Mutating a nanobody against a response regulatory domain

The target is a response regulatory domain-containing protein from Bacteria candidate phyla: MPTILIADDEPNIVELVRVTLEDERILIVEALDGETALALAETHRPDLVLLDVHLPDVSGLEVCAQLRRDARFASMRIVMLTAAAQDDDVVRGLAAGADHYLTKPFSPVRLLGLIETLLPHSVVWQRG

The starting nanobody binder, numbered sequentially along its chain, is: EVQLVESGGGLVQAGGSLRLSCVASGITYTSKRQAWYRQPPGNERDWVATIYLDLPFYADSVKGRFTVSRDNAKNTLYLQMNSLEPEDTATYYCWDNDRRIWGQGTLVTVSS

Modelled complex:
């Protein structure tokens, strides 16, 4: 069963992700700060991380860079969540190792579409 | 079927240089992000360098000594390694991020 980590300190964003994905065959792991996100990535080895740029303890860009320095997470998909205030965060996130970005606010449809694109069909959409 | 094949490894004296190549076969497009990782004997595989849309990024331990580049016409990723140290001894792997594939690895041994 695919695992998705959501790392965002805004409880409403975390809830949106949870509700959007709860009917899918996906395990969701939630973090409200960067240290928790790194610990949960270590223990759960998620297939995809939705990672806010602005976490309360550490930059999401630094979390992304740390994940990419570890080869165990090289295949992990990382999507940066950004306010779309400046293109610099997008460029810096992609340079740090993110696969994509998603502008807040985002719709459930946009979230699902992006996840379908980033995760292999055999991982998420295979139904037995 | 896409495969990555590394070459250019070998035995070299400390202070020497090597150039690694990673040739991609069967591709129809060039990935936006490609990287080199290395696995020292008995240790985990660690990041070395990344090229993203021709912008290079390096681990602190190799900055100023290693250069990542690519030739998109030849579907080849390169790692030029200068001023090699015994701590650089490792199996070097190329990584294609868009396709999620590793190469087979090429062994670099740096002797003192």
């Amino acid at each position: 069963m695919p695992t998705i980590l959501i790392a965002d300190d805004e409880p409403n964003i975390v809830e949106l992700v949870r509700v959007t994905l709860e009917d899918e065959r996906i395990l969701i792991v939630e973090a409200l700060d960067g240290e928790t996100a790194l610990a949960l990535a270590e223990t759960h080895r998620p297939d995809l991380v939705l990672l806010d740029v602005h976490l309360p303890d550490v930059s999401g860009l630094e979390v992304c860079a740390q994940l990419r320095r570890d080869a165990r997470f090289a295949s992990m998909r990382i999507v940066m969540l950004t306010a779309a205030a400046q293109d610099d965060d997008v460029v810096r996130g992609l340079a740090a190792g993110a696969d994509h970005y998603l502008t807040k606010p985002f719709s459930p449809v946009r979230l699902l579409g992006l996840i379908e694109t980033l995760l292999p069909h055999s991982v998420v959409w295979q139904r037995g | 079927e896409v495969q990555l094949v590394e070459s250019g490894g070998g035995l070299v004296q400390a202070g020497g240089s090597l150039r690694l190549s990673c040739v991609a076969s069967g591709i129809t497009y060039t990935s936006k992000r490609q990287a080199w990782y290395r696995q020292p004997p008995g240790n985990e595989r660690d990041w070395v360098a990344t090229i993203y849309l021709d912008l290079p990024f390096y681990a602190d331990s190799v900055k100023g000594r290693f250069t990542v580049s690519r030739d998109n016409a030849k579907n080849t990723l390169y790692l030029q390694m200068n001023s090699l140290e015994p701590e650089d001894t490792a199996t070097y792997y190329c990584w294609d991020n868009d396709r999620r594939i590793w190469g087979q690895g090429t062994l670099v041994t740096v002797s003192s």

Every structure here, and every gain or loss in binding, is a computed estimate rather than a measurement.

What does changing the binder's phenylalanine 57 to tyrosine do? Phe57, in CDR2, rests against the target's Ala95. The mutation is predicted to diminish binding greatly. No reliable pose emerges, so contacts cannot explain why one added hydroxyl costs so much.

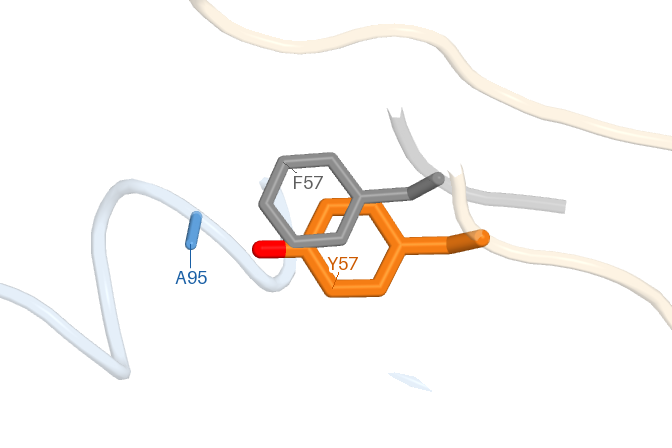
Phenylalanine 57 to tyrosine beside target Ala95, with the old side chain gray, the new one orange and the target blue. Throughout, dashed lines are the polar contacts of just the one model drawn; some don't hold up in repeat predictions, and the text doesn't count them.

What about arginine 100 to phenylalanine, in CDR3? Arg100 hydrogen-bonds to the backbone of target Ser75 and lies against both that residue and the like-charged Arg77. By the model, this mutant is much less likely to bind. It has no dependable pose, and losing a polar contact may outweigh any relief from charge repulsion.

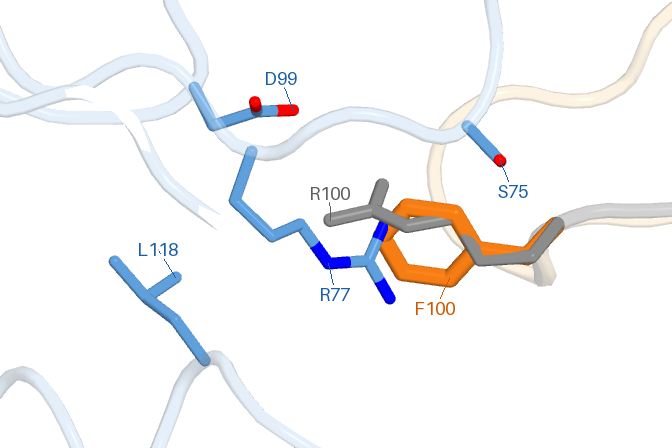
Arginine 100 to phenylalanine, laid onto the earlier pose, with target Ser75, Arg77 and Asp99.

How do proline 56 to threonine, phenylalanine 57 to aspartate and arginine 100 to lysine fare together? Pro56 has no lasting target contact, Phe57 touches target Ala95, and Arg100 meets target Ser75 and Arg77. The combination is predicted to boost binding and becomes the running best.

Thr56 still has no steady partner, but two salt bridges appear: binder Asp57 with target Arg69, and binder Lys100 with target Asp99. The binder's Arg33 and Tyr52 pick up contacts with target Ala95, while its Arg33 and Asn97 lose hydrogen bonds to target Ala98 and Asp99, respectively. The new charge pairs probably help, though no single mutation can take the credit here.

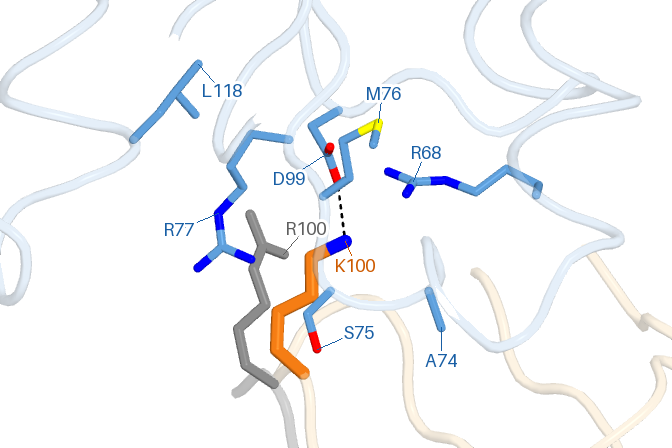
Arginine 100 to lysine among target Arg68, Ser75, Arg77 and Asp99.

What follows from changing lysine 32 to glycine, in CDR1? Lys32 makes no consistent contact with the target. The mutant is more likely to bind, by the model, and is carried forward. Gly32 makes none either, but its neighbor Arg33 now leans on target Arg68, despite their like charges, and gives up a hydrogen bond to the backbone of target Leu94. Glycine's flexibility may let the loop settle differently.

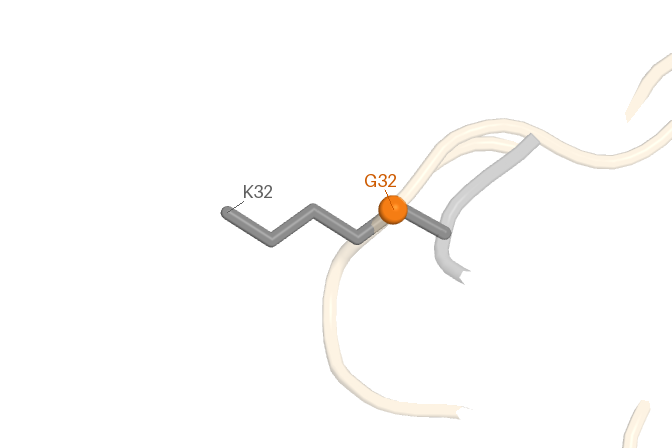
Lysine 32 to glycine, with no target residue near enough to draw.

How does lysine 100 to threonine perform? Besides its salt bridge to target Asp99, Lys100 hydrogen-bonds to the target's Ala74 backbone, touches its Ser75 and Arg77, and sits near its Arg68. This mutation is predicted to diminish binding sharply. Thr100 only grazes target Arg77, and new contacts from binder Leu55 and Asn97 do not compensate. The likely cause is that a short, neutral side chain cannot keep the salt bridge.

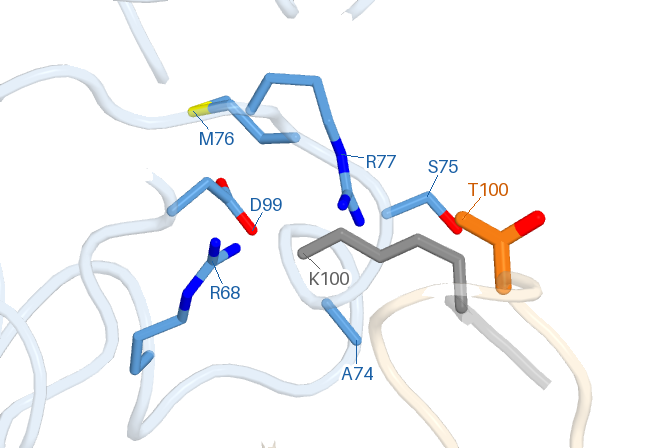
Lysine 100 to threonine, with target Ala74, Arg77 and Asp99.

What happens with arginine 33 to glutamine, aspartate 57 to asparagine and lysine 100 to phenylalanine? Arg33 touches target Arg68 and Gly97 and hydrogen-bonds to the target's Ala95 backbone, while the other two supply the salt bridges. The model makes this mutant far less likely to bind.

The nanobody shifts to a different pose, with Gln33 at target Glu30 and Leu32, Asn57 at the target's Asp33, Glu35 and Asp57, and Phe100 on target Val14, Glu15 and Arg18. Removing three charges together probably erases the match to the original site.

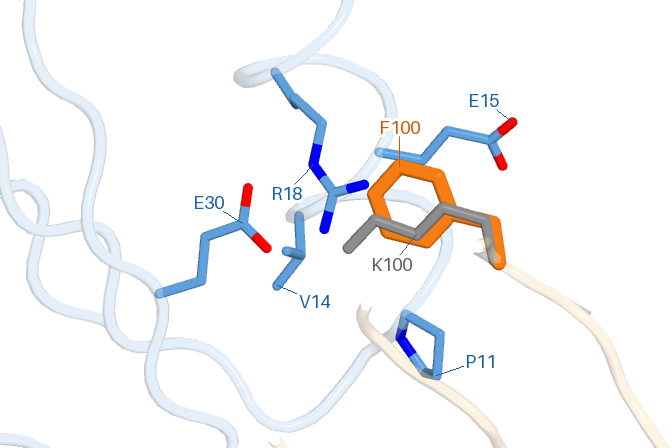
Lysine 100 to phenylalanine, with the old binder laid onto the new pose near target Val14, Glu15 and Arg18.

What if CDR2 takes threonine 50 to serine, tyrosine 52 to arginine and leucine 55 to glycine? Thr50 has no steady partner, Tyr52 covers target Leu94 and Ala95, and Leu55 brushes that same alanine. Together they are predicted to diminish binding. Arg52 retains target Ala95 but not Leu94, and Ser50 and Gly55 make no lasting contact. Thinner nonpolar cover on this target helix may be responsible, even though binder Asn97 gains hydrogen bonds to target Arg68 and Gly97.

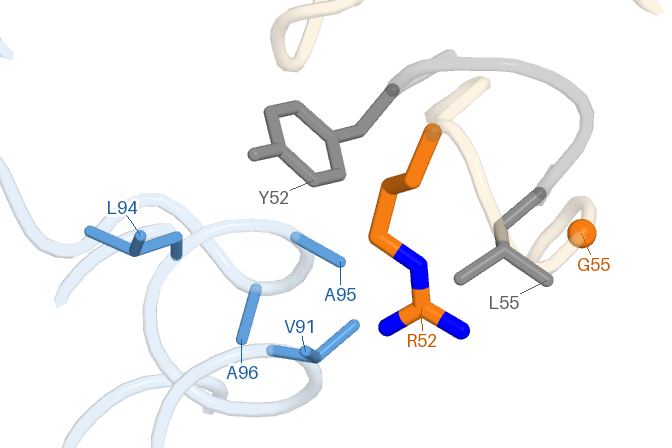
Tyrosine 52 to arginine and leucine 55 to glycine, beside target Leu94 and Ala95.

What does lysine 100 to leucine do? In the running best, Lys100 lies along target Ser75 and Arg77 and pairs with target Asp99. Binding becomes much less likely, by the model, and no trustworthy pose results. Leucine offers hydrocarbon without a charged tip, which suggests that nonpolar contact alone is insufficient here.

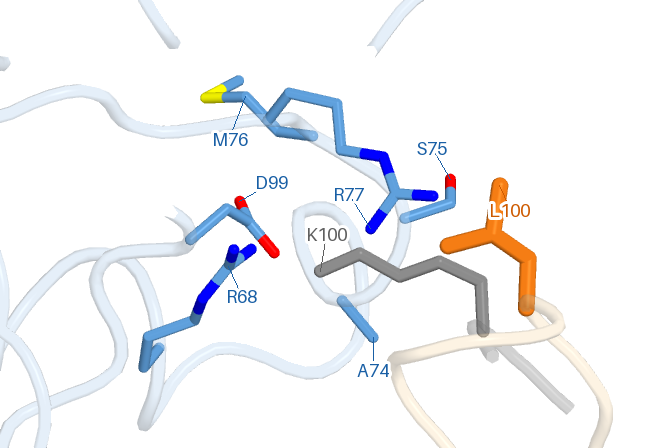
Lysine 100 to leucine, with target Ser75, Arg77 and Asp99.

And aspartate 57 to isoleucine, with asparagine 97 to histidine and lysine 100 to alanine? Asp57 pairs with target Arg69, while Asn97 and Lys100 both engage target Asp99 in the running best. The set is predicted to diminish binding severely. The mutant cannot be placed with confidence, plausibly because neither salt bridge can form.

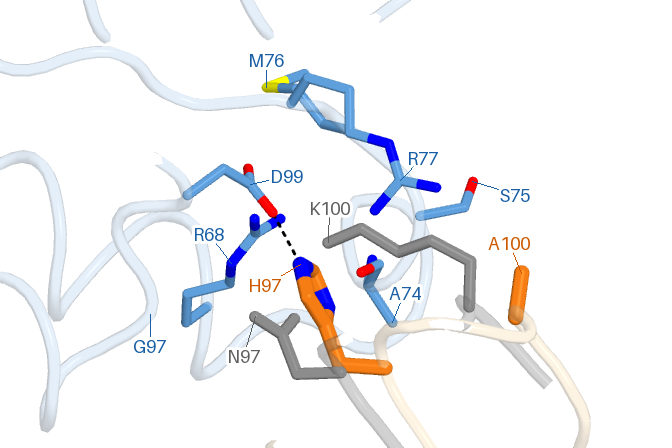
Asparagine 97 to histidine and lysine 100 to alanine, near target Arg77, Gly97 and Asp99.

How does a charge reversal, lysine 100 to glutamate, turn out? Lys100 sits near the target's positive Arg68 and Arg77 as well as its negative Asp99. By the model, the mutant is far less likely to bind. Its pose is uncertain, but the result suggests that complementing target Asp99 matters more than complementing the arginines.

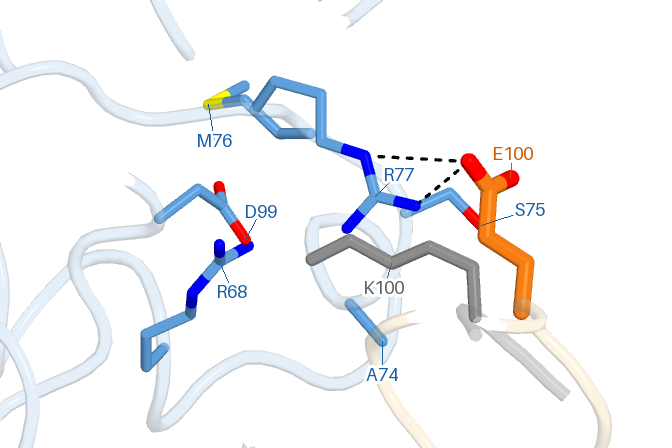
Lysine 100 to glutamate among target Arg68, Arg77 and Asp99.

What comes of lysine 100 to tyrosine? The lysine reaches both the backbone of target Ala74 and the carboxylate of target Asp99. Tyrosine is predicted to diminish binding greatly, leaving no reliable pose. Its hydroxyl can donate a hydrogen bond, but a bulky neutral ring is probably a poor substitute for a flexible, charged chain.

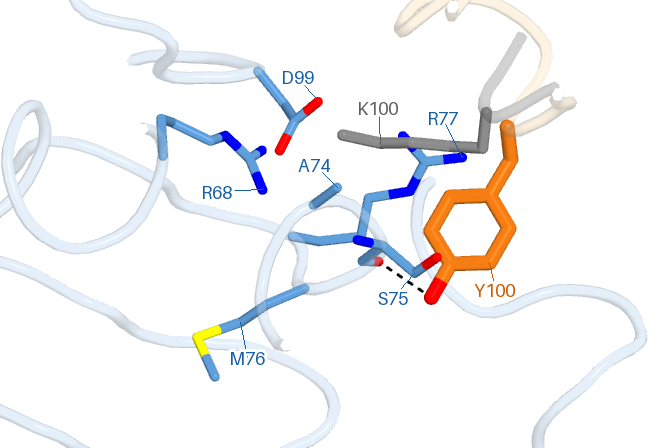
Lysine 100 to tyrosine, with target Ala74, Arg77 and Asp99.

What about threonine 56 to proline, aspartate 57 to leucine and lysine 100 to arginine? Thr56 has no regular contact, whereas Asp57 and Lys100 pair with target Arg69 and Asp99. This mutant is much less likely to bind, by the model. No clear pose is found. Although two mutations restore starting residues, the set removes both side chains that made salt bridges, which may explain the drop.

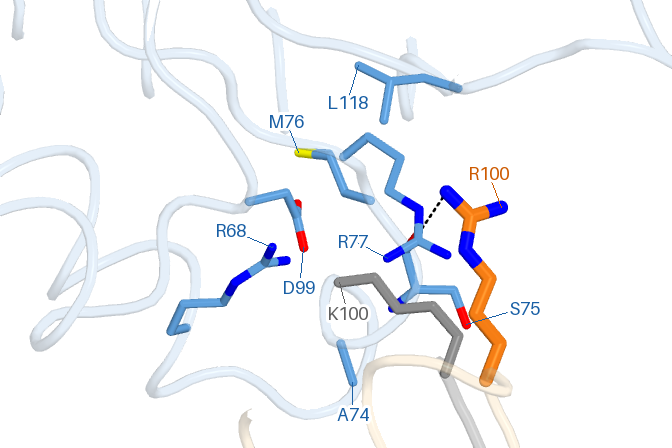
Lysine 100 to arginine in the triple mutant, with target Arg77, Asp99 and Leu118.

What does lysine 100 to arginine do alone? The positive charge stays, in a position where lysine pairs with target Asp99. The swap is predicted to diminish binding, though less steeply than the other replacements for this lysine. Arg100 hydrogen-bonds to the backbones of target Ala74 and Ser75 but makes no salt bridge, and binder Asp57 loses its own to target Arg69. Shape seems to matter alongside charge, with lysine's compact tip fitting better between the target's arginines.

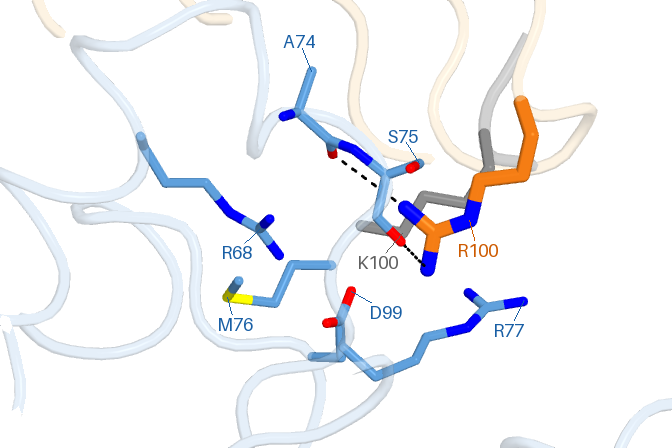
Lysine 100 to arginine, with target Ala74, Ser75, Arg77 and Asp99.

How does leucine 55 to isoleucine fare? Leu55, in CDR2, only skims target Ala95. The mutation is predicted to boost binding and joins the running best. Ile55 sits more fully against that alanine, with no contacts gained or lost elsewhere. Branching nearer the backbone probably puts its nonpolar bulk closer to the alanine's small methyl group.

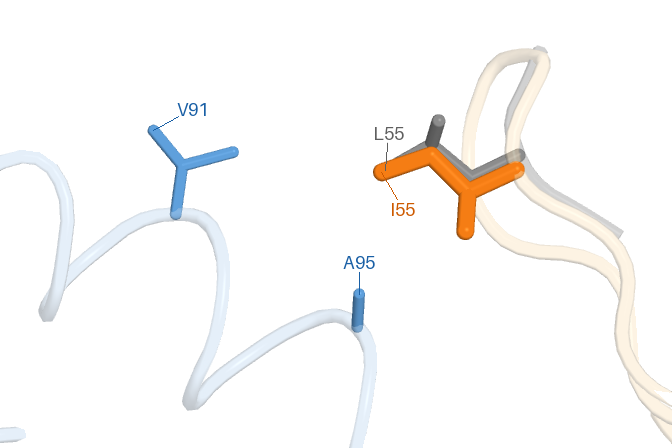
Leucine 55 to isoleucine, beside target Val91 and Ala95.

What results from arginine 33 to serine, tyrosine 52 to glycine and aspartate 57 to leucine? Arg33 contacts target Arg68 and the stretch from Ala95 to Gly97, Tyr52 rests on target Leu94 and Ala95, and Asp57 pairs with target Arg69. By the model, binding is far less likely. The mutant has no dependable pose, perhaps because two large side chains and a salt bridge disappear at once.

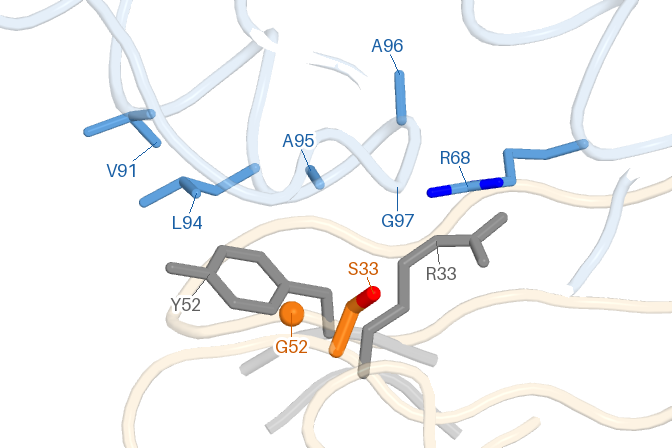
Arginine 33 to serine and tyrosine 52 to glycine, with target Arg68, Leu94, Ala95 and Gly97.

What if isoleucine 55 to glutamate joins aspartate 57 to threonine and lysine 100 to leucine? The old residues meet target Ala95, Arg69 and Asp99, respectively. These mutations are predicted to diminish binding sharply, and the pose is unresolved. Putting a charge at a nonpolar contact and removing the salt bridges could both contribute.

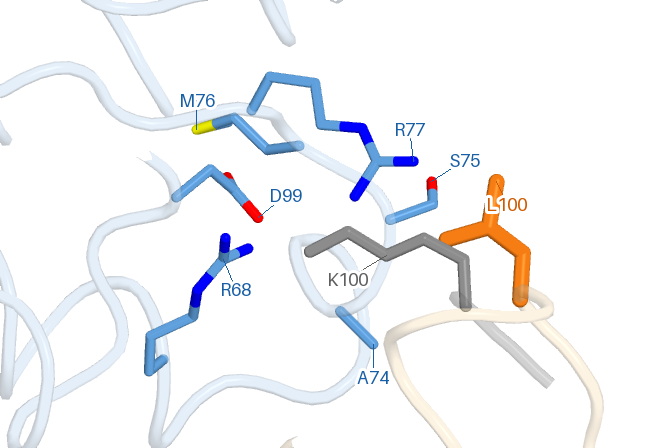
Lysine 100 to leucine in the triple mutant, near target Arg68, Arg77 and Asp99.

How do arginine 33 to valine, asparagine 97 to valine and lysine 100 to histidine combine? Arg33 hydrogen-bonds to the backbone of target Ala95, and the other two hold target Asp99. The mutant is much less likely to bind, by the model, and cannot be reliably positioned. Valine side chains cannot hydrogen-bond and histidine is mostly uncharged, so those polar links are probably lost.

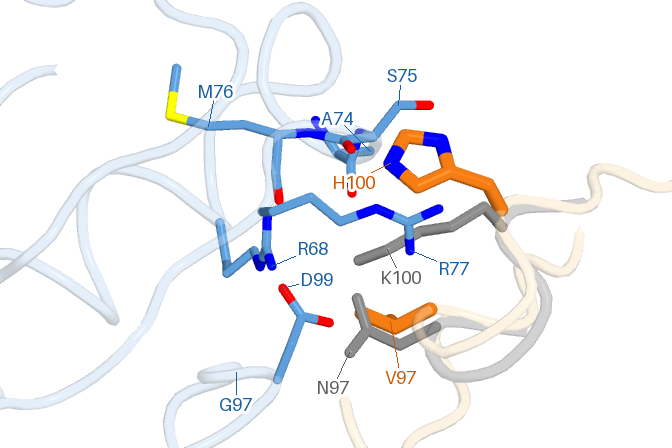
Lysine 100 to histidine and asparagine 97 to valine, laid onto the earlier pose, with target Arg77, Gly97 and Asp99.

The best design overall carries lysine 32 to glycine, leucine 55 to isoleucine, proline 56 to threonine, phenylalanine 57 to aspartate and arginine 100 to lysine. By the model it is far more likely to bind than the start, with moderate confidence in its interface. Its sequence is: EVQLVESGGGLVQAGGSLRLSCVASGITYTSGRQAWYRQPPGNERDWVATIYLDITDYADSVKGRFTVSRDNAKNTLYLQMNSLEPEDTATYYCWDNDRKIWGQGTLVTVSS

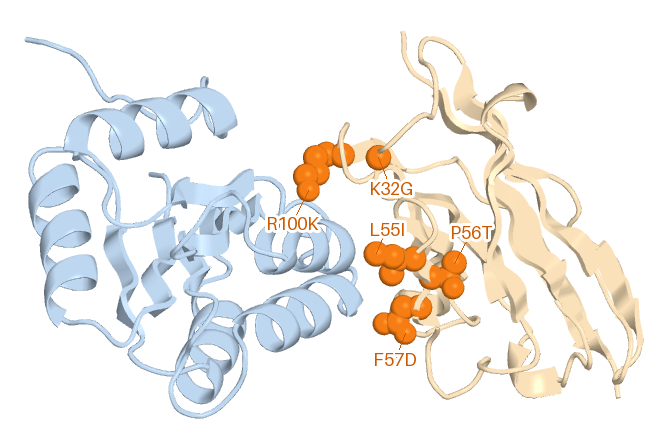
The whole final complex, with the target pale blue, the binder pale orange and the mutated side chains as orange spheres.

What does this target want from a binder? The predictions favor two charge pairs: lysine at binder position 100 for target Asp99, and aspartate at binder position 57 for target Arg69. The lysine has the firmer support, since the aspartate is only ever changed alongside other residues. They also favor nonpolar cover on target Leu94 and Ala95, supplied by binder Tyr52 and Ile55, and glycine at binder position 32, next to an Arg33 that hydrogen-bonds to the target backbone.

Binder Asn97 adds a hydrogen bond to target Asp99. The binder's Tyr37, Arg45, Trp47, Trp95 and Trp102 line the target between Arg68 and Ser75, though no mutant tests them. The predictions argue against neutral or acidic residues, or even arginine, at binder position 100, against tyrosine at 57, and against combinations that strip the helix contacts or the salt bridges.